# Nanobody swaps against a phasin domain-containing protein

Target, a phasin domain-containing protein: MERDENKRQPSSNDGPAGQAGSSVDRLRPWRRISSQLVALIGESGFCALFGRALRTMAVRYEWLSVNAARKSIDGLLSELERDLAGAERAMADIANAELLNTFTRQLSTLIGEALTARLLAHATAPEQDGPEDVQEHK

Starting nanobody, numbered sequentially rather than by an antibody scheme: QVQLQESGGGLVQPGGSLRLSCIASGRVFSINLMGWFRQVPGKERTFVSGIYLDEGSTYYVNSVKGRFTISRDRAKNTVYLQMNSLKPEDTAVYYCAAVNMRINFLYWGQGTQVTVSS

Predicted starting complex, target first:
Amino acid sequence: MERDENKRQPSSNDGPAGQAGSSVDRLRPWRRISSQLVALIGESGFCALFGRALRTMAVRYEWLSVNAARKSIDGLLSELERDLAGAERAMADIANAELLNTFTRQLSTLIGEALTARLLAHATAPEQDGPEDVQEHK
Amino acid sequence: QVQLQESGGGLVQPGGSLRLSCIASGRVFSINLMGWFRQVPGKERTFVSGIYLDEGSTYYVNSVKGRFTISRDRAKNTVYLQMNSLKPEDTAVYYCAAVNMRINFLYWGQGTQVTVSS
């Protein structure tokens, strides 16, 4: 519980495998998609789409208080994580899934379904780096 | 891809009971959480109840606690919502929802109508 830094421990040294549960993995798809999207549409483009997705969902999930006009990916995701952590567990998991579906649908309208699907496949791939498995061309 | 099919809706008088079922098919091994939402015409769907399939933890919106019970049959990939002491305000289309939490994907069923009216 020390506040210091643990934030998500930057790099974790906590062992990789088994790391168990990457516990707070609710944000992992978001971080991975955002890192890919910045190269294509910039941080401001990501934040605009994310904010639009939040506003689309606001009528159903009024407890989401993320500032939809925020211009920082880290700020948006940190606020999302806080809101999800404060909500009832099932509502948090459902809302997080719906937000990503909504964001993805909006992204497809902007850059097309094929590229969107490739970004999503990367964002949900297994943790390690390398598109592993790849290897088997069998 | 997961398909969800609800059943069990109908017309019932206030104070009555209904039991909804939702059967999941397709890549069901990837689903971690299932639940129910309901929607009154002109409004957004709202959460009613959810259950985590592996551990069985259950969750309910306050307005149905004590009256509705969610349960699961893991062998049949089915969840149930037993609705007792129904009130006119429970009238809605009830939708099953299923979540793959590893990739943040949400699936919806087609809905089943529940009408509570005398």
């Amino acid at each position: 519980m020390e506040r210091d830094e643990n934030k998500r421990q930057p790099s974790s040294n906590d062992g990789p495998a088994g790391q168990a549960g990457s516990s707070v993995d609710r944000l992992r798809p978001w971080r991975r998609i955002s890192s890919q999207l910045v190269a294509l549409i910039g941080e401001s483009g990501f934040c605009a789409l994310f904010g639009r997705a939040l506003r689309t969902m606001a009528v159903r999930y009024e407890w989401l208080s993320v500032n939809a006009a925020r211009k920082s990916i880290d700020g948006l995701l940190s606020e999302l994580e806080r809101d999800l952590a404060g909500a009832e567990r099932a509502m948090a998991d459902i809302a997080n899934a719906e937000l990503l579906n909504t964001f993805t649908r909006q992204l497809s309208t902007l850059i097309g379904e094929a590229l969107t699907a490739r970004l999503l496949a990367h964002a949900t791939a297994p943790e390690q780096d390398g598109p592993e498995d790849v290897q088997e061309h069998k | 891809q997961v398909q969800l099919q609800e059943s069990g809706g109908g017309l019932v008088q206030p104070g009555g009971s209904l039991r909804l079922s939702c059967i999941a098919s397709g890549r069901v091994f990837s689903i971690n959480l299932m639940g129910w939402f309901r929607q009154v015409p002109g409004k957004e769907r709202t959460f009613v109840s959810g259950i985590y399939l592996d551990e069985g933890s259950t969750y309910y919106v306050n307005s149905v606690k004590g009256r509705f019970t969610i349960s699961r049959d893991r062998a049949k990939n089915t969840v149930y919502l037993q609705m007792n002491s129904l009130k006119p305000e429970d009238t809605a289309v009830y939708y099953c929802a299923a979540v793959n939490m590893r990739i943040n994907f949400l699936y919806w069923g087609q809905g089943t109508q529940v009408t509570v009216s005398s």

All structures and binding outcomes here were predicted by computer, not measured.

## 1. Asn32Tyr and Ile103Thr

After Asn32Tyr in CDR1 and Ile103Thr in CDR3, the binder was predicted to bind far more loosely than the starting design. Tyr32 only grazed target Asp93, where Asn32 had made no stable contact, and Thr103 lay against target Thr124 as isoleucine had. Binder Val99 and Met101 lost their packing with target Ile94 and Asp93, which may explain the drop, though neither swap could be singled out.

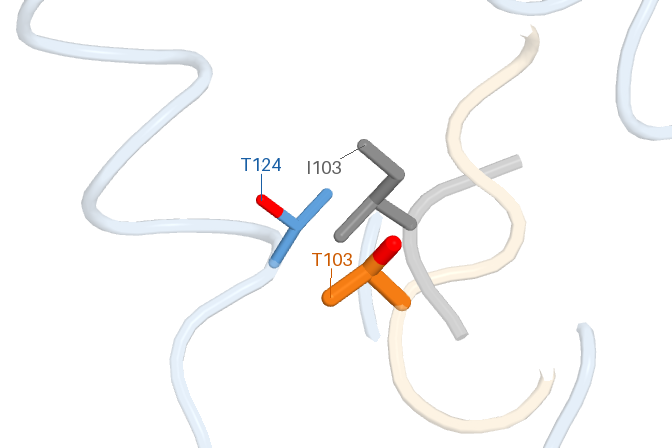
Ile103Thr beside target Thr124, with the old side chain gray, the new one orange and the target blue. In every panel, a dashed line is a polar contact in that particular model; the text goes by what most predictions agree on, which may be fewer bonds.

## 2. Asn104His and Leu106Asn

For predicted binding, the CDR3 swaps Asn104His and Leu106Asn were very harmful. His104 kept the contacts with target Ala97 and Leu100 and added Pro29. Asn106 still touched target Ala97 but lost leucine's packing against Glu98 and its backbone hydrogen bond to Asn101. A small polar side chain may have seated the loop less well on this helix.

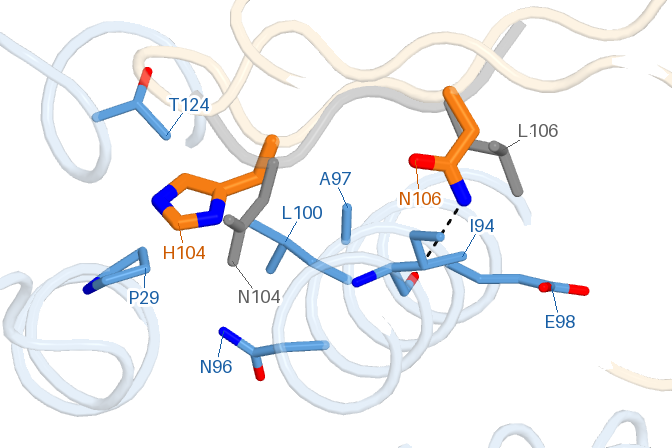
Asn104His and Leu106Asn near target Pro29, Ala97, Glu98 and Leu100.

## 3. Tyr52Leu and Tyr59Val

Under Tyr52Leu and Tyr59Val in CDR2, modelled binding was far worse. Both tyrosines had rested against target Arg89 and Ala90, and Tyr52 had hydrogen-bonded to that backbone and to target Asp93. Leucine and valine offer neither a ring nor a hydroxyl, a plausible cause, but the mutant could not be placed reliably on the target.

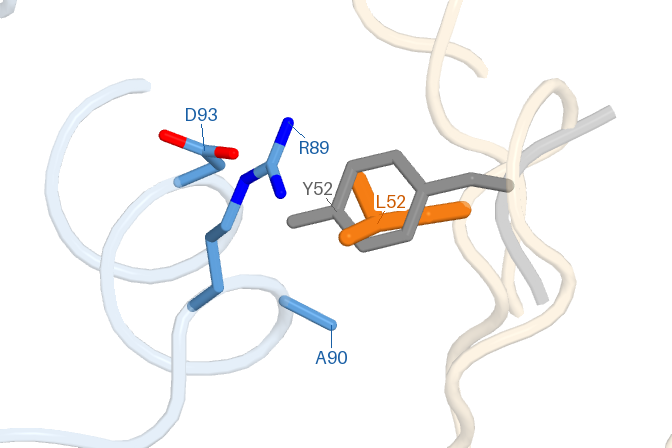
Tyr52Leu with target Arg89, Ala90 and Asp93.

## 4. Val99Trp and Asn104Thr

After Val99Trp and Asn104Thr in CDR3, the binder was expected to bind much more weakly. Val99 had touched target Ile94, and Asn104 had touched target Ala97 and Leu100. Tryptophan may have been too bulky for valine's space, although the modelled complex was too uncertain to show this.

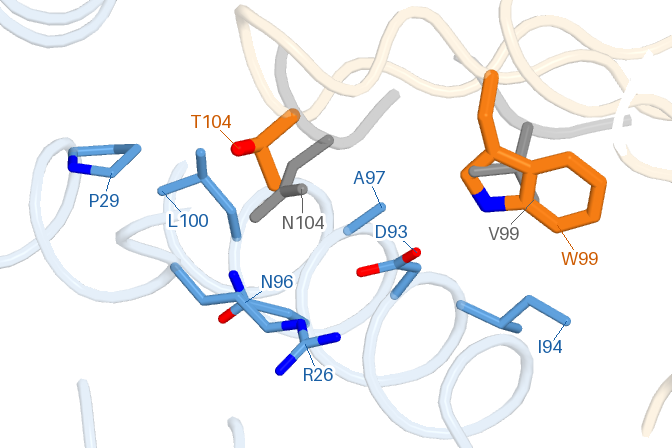
Val99Trp and Asn104Thr near target Ile94, Ala97 and Leu100.

## 5. Tyr52Val and Ile103Tyr

For computed binding, Tyr52Val in CDR2 with Ile103Tyr in CDR3 was severely damaging. No dependable binding position emerged. Valine cannot supply tyrosine's side-chain hydrogen bonds around target Arg89, Ala90 and Asp93, but placing a larger residue beside target Thr124 could also have contributed.

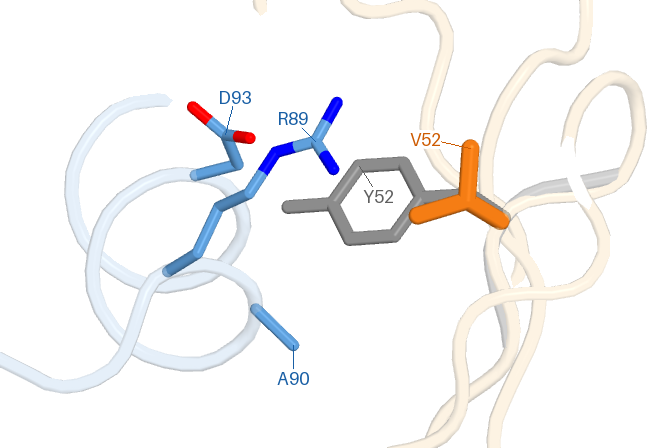
Tyr52Val, laid onto the earlier design's pose, with target Arg89, Ala90 and Asp93.

## 6. Leu33Ile and Ile103Leu

Under Leu33Ile in CDR1 and Ile103Leu in CDR3, predicted binding was much poorer. Leu33 had covered target Ala90 and Ile94, and Ile103 had met target Thr124, while the mutant's contacts could not be established. Both swaps preserved size and hydrophobicity, suggesting that side-chain branching mattered at one or both positions.

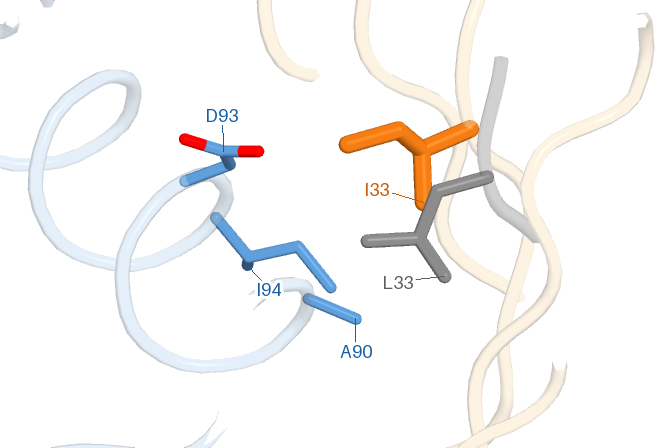
Leu33Ile with target Ala90, Asp93 and Ile94.

## 7. Tyr59Gln and Val99Pro

After Tyr59Gln in CDR2 and Val99Pro in CDR3, the binder was predicted to hold on far less tightly. Gln59 stayed against target Glu88, Arg89 and Ala90, adding hydrogen bonds to the backbone of the last two, and Pro99 still met target Ile94. However, the binder shifted, and its Phe47 lost contact with Ile94. Proline's constrained backbone or the missing aromatic ring may have outweighed the new bonds.

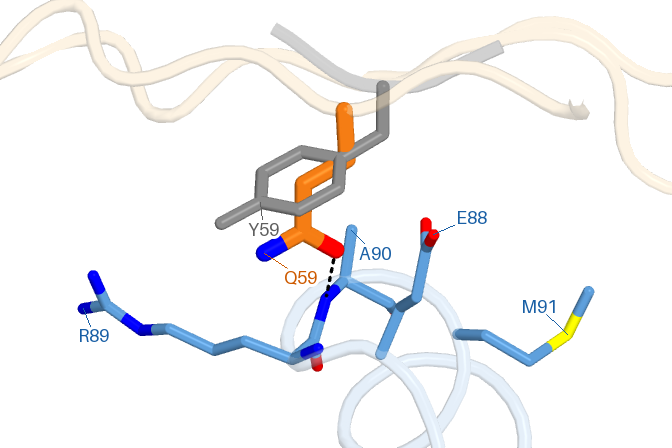
Tyr59Gln with target Glu88, Arg89, Ala90 and Met91.

## 8. Asn104Phe and Leu106Gln

For modelled binding, Asn104Phe and Leu106Gln in CDR3 were harmful. Phe104 kept target Ala97 and reached Val24, Arg26, Asp93 and Asn96, but left Leu100. Gln106, like Asn106 earlier, lost target Glu98 and the backbone hydrogen bond to Asn101. The ring's wider reach apparently did not make up for these losses, and the starting design remained the current lead.

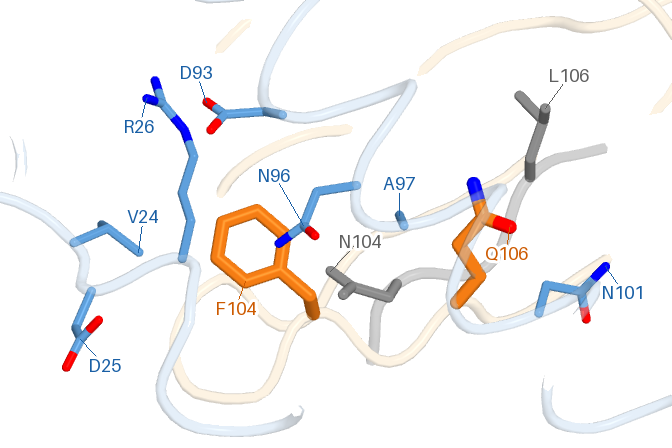
Asn104Phe and Leu106Gln near target Val24, Arg26, Asp93, Asn96, Ala97 and Asn101.

## 9. Val28Thr and Asn104Met

Under Val28Thr in CDR1 and Asn104Met in CDR3, predicted binding was better, and this mutant became the current lead. Met104 kept target Ala97 and Leu100, added Asn96 and formed a backbone hydrogen bond to Asn101. Binder Phe37 gained packing against target Arg60 and Tyr61, although hydrogen bonds to target Arg60 and Thr124 disappeared. Position 28 made no lasting contact before or after, so a flexible, hydrophobic methionine fitting this largely nonpolar patch was the likelier cause, though it was not tested alone.

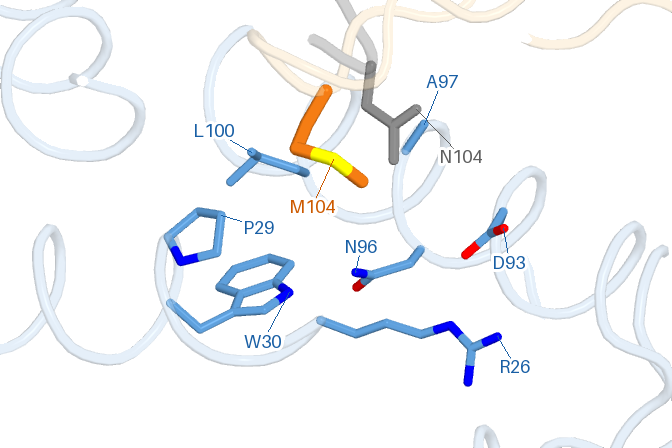
Asn104Met near target Asn96, Ala97 and Leu100.

## 10. Met34Val and Ile103Thr

After Met34Val in CDR1 and Ile103Thr in CDR3, the binder was expected to bind tighter, and both swaps joined the current lead. Position 34 had no stable target contact in either form, and position 103 only brushed the target, so their own contacts did not explain the gain. Binder Val99 picked up target Ala97, binder Phe105 traded target Asn101 for Leu120, and binder Leu106 left target Ile94, suggesting that CDR3 had resettled. Ile103Thr had also been in mutant 1, so the partner swap or the background evidently mattered.

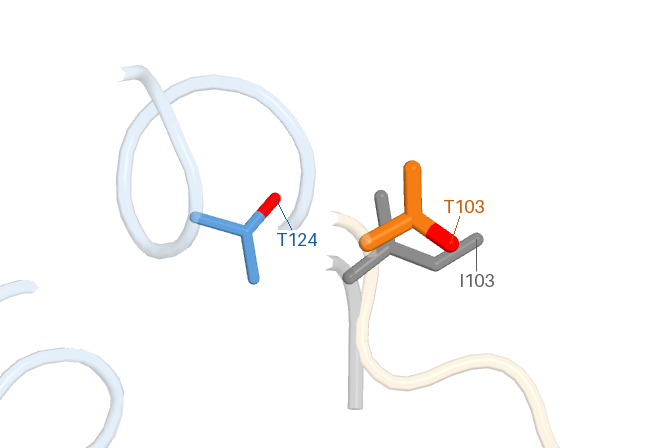
Ile103Thr with target Thr124.

## 11. Tyr52Phe and Phe105Ile

For predicted binding, Tyr52Phe in CDR2 and Phe105Ile in CDR3 were very harmful relative to the current lead. Phe52 still lay against target Arg89 and Ala90 but, lacking the hydroxyl, made no hydrogen bonds to their backbone or to Asp93. Ile105 lost target Leu120 and only skimmed Asn101. Either loss could have driven the result.

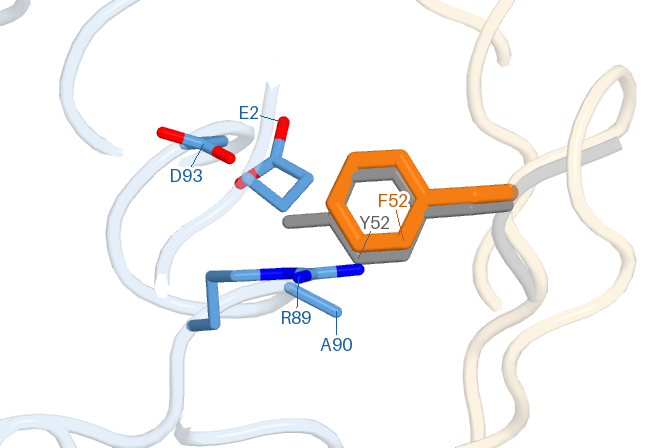
Tyr52Phe near target Arg89, Ala90 and Asp93.

## 12. Leu33Thr and Met104Leu

Under Leu33Thr in CDR1 and Met104Leu in CDR3, computed binding was far worse. Thr33 retained leucine's contacts and added a hydrogen bond to target Asp93. Leu104 gained target Pro29 but let go of Asn96 and Ala97. The binder also moved, separating its Phe47 from target Ile94. The extra hydrogen bond seemed a poor trade for the lost packing along the helix.

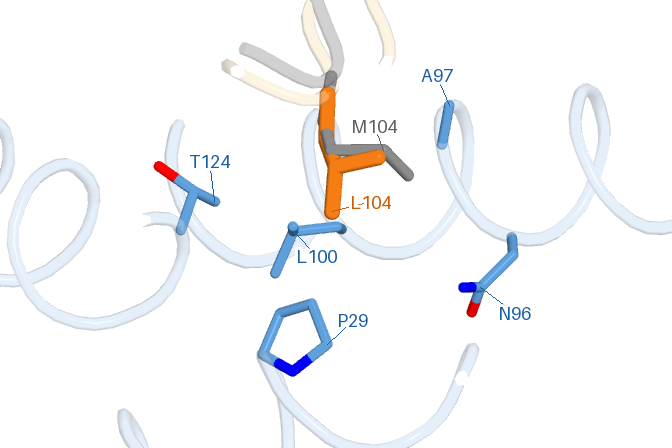
Met104Leu with target Pro29, Asn96, Ala97, Leu100 and Thr124.

## 13. Thr103Ala and Leu106Tyr

After Thr103Ala and Leu106Tyr in CDR3, the binder was predicted to bind much more loosely. Position 103 remained at the fringe of the interface. Tyr106 hydrogen-bonded to target Tyr61 and Glu98 and covered Ile94 and Ala97, but lost the backbone bond to Asn101. Binder Phe105 also came away from target Leu120, so the larger ring may have displaced the loop.

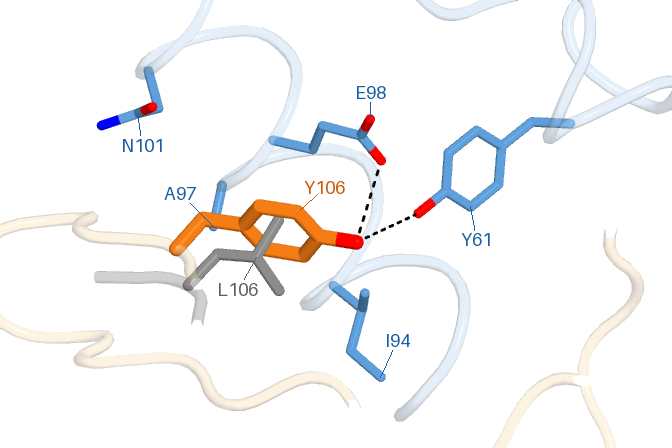
Leu106Tyr with target Tyr61, Ile94, Ala97, Glu98 and Asn101.

## 14. Met104Pro and Phe105Ser

For modelled binding, Met104Pro and Phe105Ser in CDR3 were highly detrimental. Neither new residue held a target contact, so the packing around target Ala97, Leu100 and Leu120 went, along with Met104's backbone bond to target Asn101. The binder shifted, and its Phe37 left target Arg60 and Tyr61. Shorter side chains and proline's lack of a backbone NH were plausible causes.

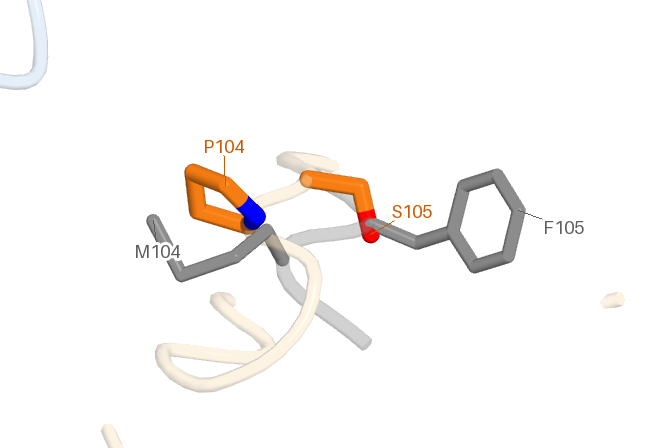
Met104Pro and Phe105Ser, with the old binder laid onto the new pose and no target residue near enough to draw.

## 15. Tyr52His and Tyr59Arg

Under Tyr52His and Tyr59Arg in CDR2, expected binding was much worse. His52 kept the packing and the hydrogen bond to target Asp93, but not the bonds to the backbone of Arg89 and Ala90. Arg59 left those two target residues for Glu88, perhaps repelled by Arg89's positive charge. Farther away, binder Leu106 lost its backbone bond to target Asn101.

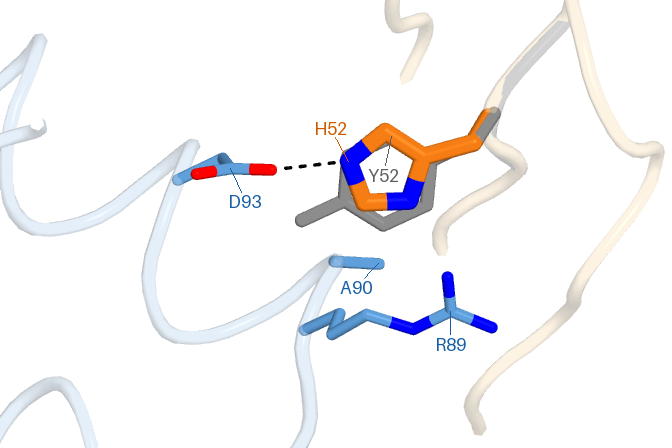
Tyr52His near target Arg89, Ala90 and Asp93, with the old binder laid onto the new pose.

## 16. Leu33Asp and Leu106Met

After Leu33Asp in CDR1 and Leu106Met in CDR3, the binder was predicted to bind far more weakly, with no trustworthy placement. Leu33 had rested on target Ala90, Asp93 and Ile94, where aspartate would presumably face both nonpolar surface and a like charge. Whether Met106 could preserve leucine's contacts with target Glu98 and Asn101 remained unknown.

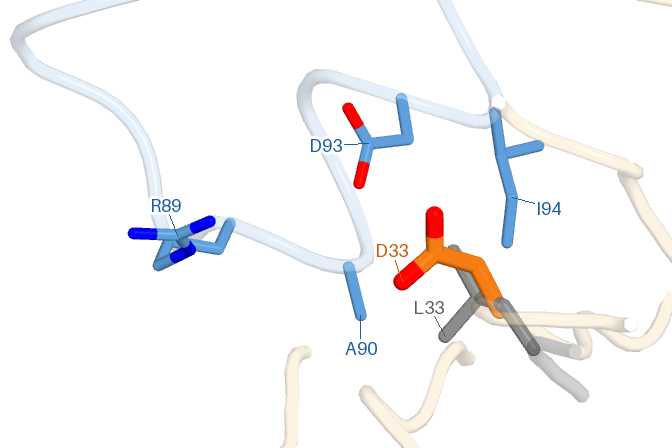
Leu33Asp with target Arg89, Ala90, Asp93 and Ile94.

## The final design and what the target wants

The best design was mutant 10, which carried Val28Thr, Met34Val, Ile103Thr and Asn104Met. It was predicted to bind far better than the start, and its interface was modelled with confidence.

Final sequence: QVQLQESGGGLVQPGGSLRLSCIASGRTFSINLVGWFRQVPGKERTFVSGIYLDEGSTYYVNSVKGRFTISRDRAKNTVYLQMNSLKPEDTAVYYCAAVNMRTMFLYWGQGTQVTVSS

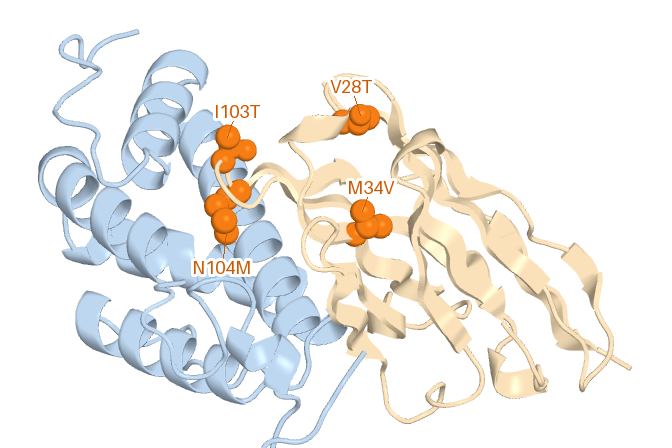
The whole final complex, with the target pale blue, the binder pale orange and side chains that differ from the start as orange spheres.

The predictions favored hydrophobic cover along the target helix from Arg89 to Asn101. Binder Leu33, Phe37, Phe47 and Val99 surrounded target Ile94. In CDR3, the preferred set was a flexible methionine at 104 across target Asn96, Ala97 and Leu100, phenylalanine at 105 against target Leu120, and leucine at 106. The backbones of binder 104 and 106 both hydrogen-bonded to target Asn101.

In CDR2, the predictions favored tyrosines at 52 and 59, combining ring packing with hydrogen bonding around target Arg89 and Ala90. Binder Glu55, never varied, formed a salt bridge with target Arg89.

The predictions disfavored mutants that replaced either tyrosine, Leu33 or Leu106, put proline or tryptophan at 99 or proline at 104, or shrank Phe105. New side-chain hydrogen bonds did not rescue mutants that lost established packing or backbone bonds. Because every mutant carried two swaps, these single-position preferences remained inferences.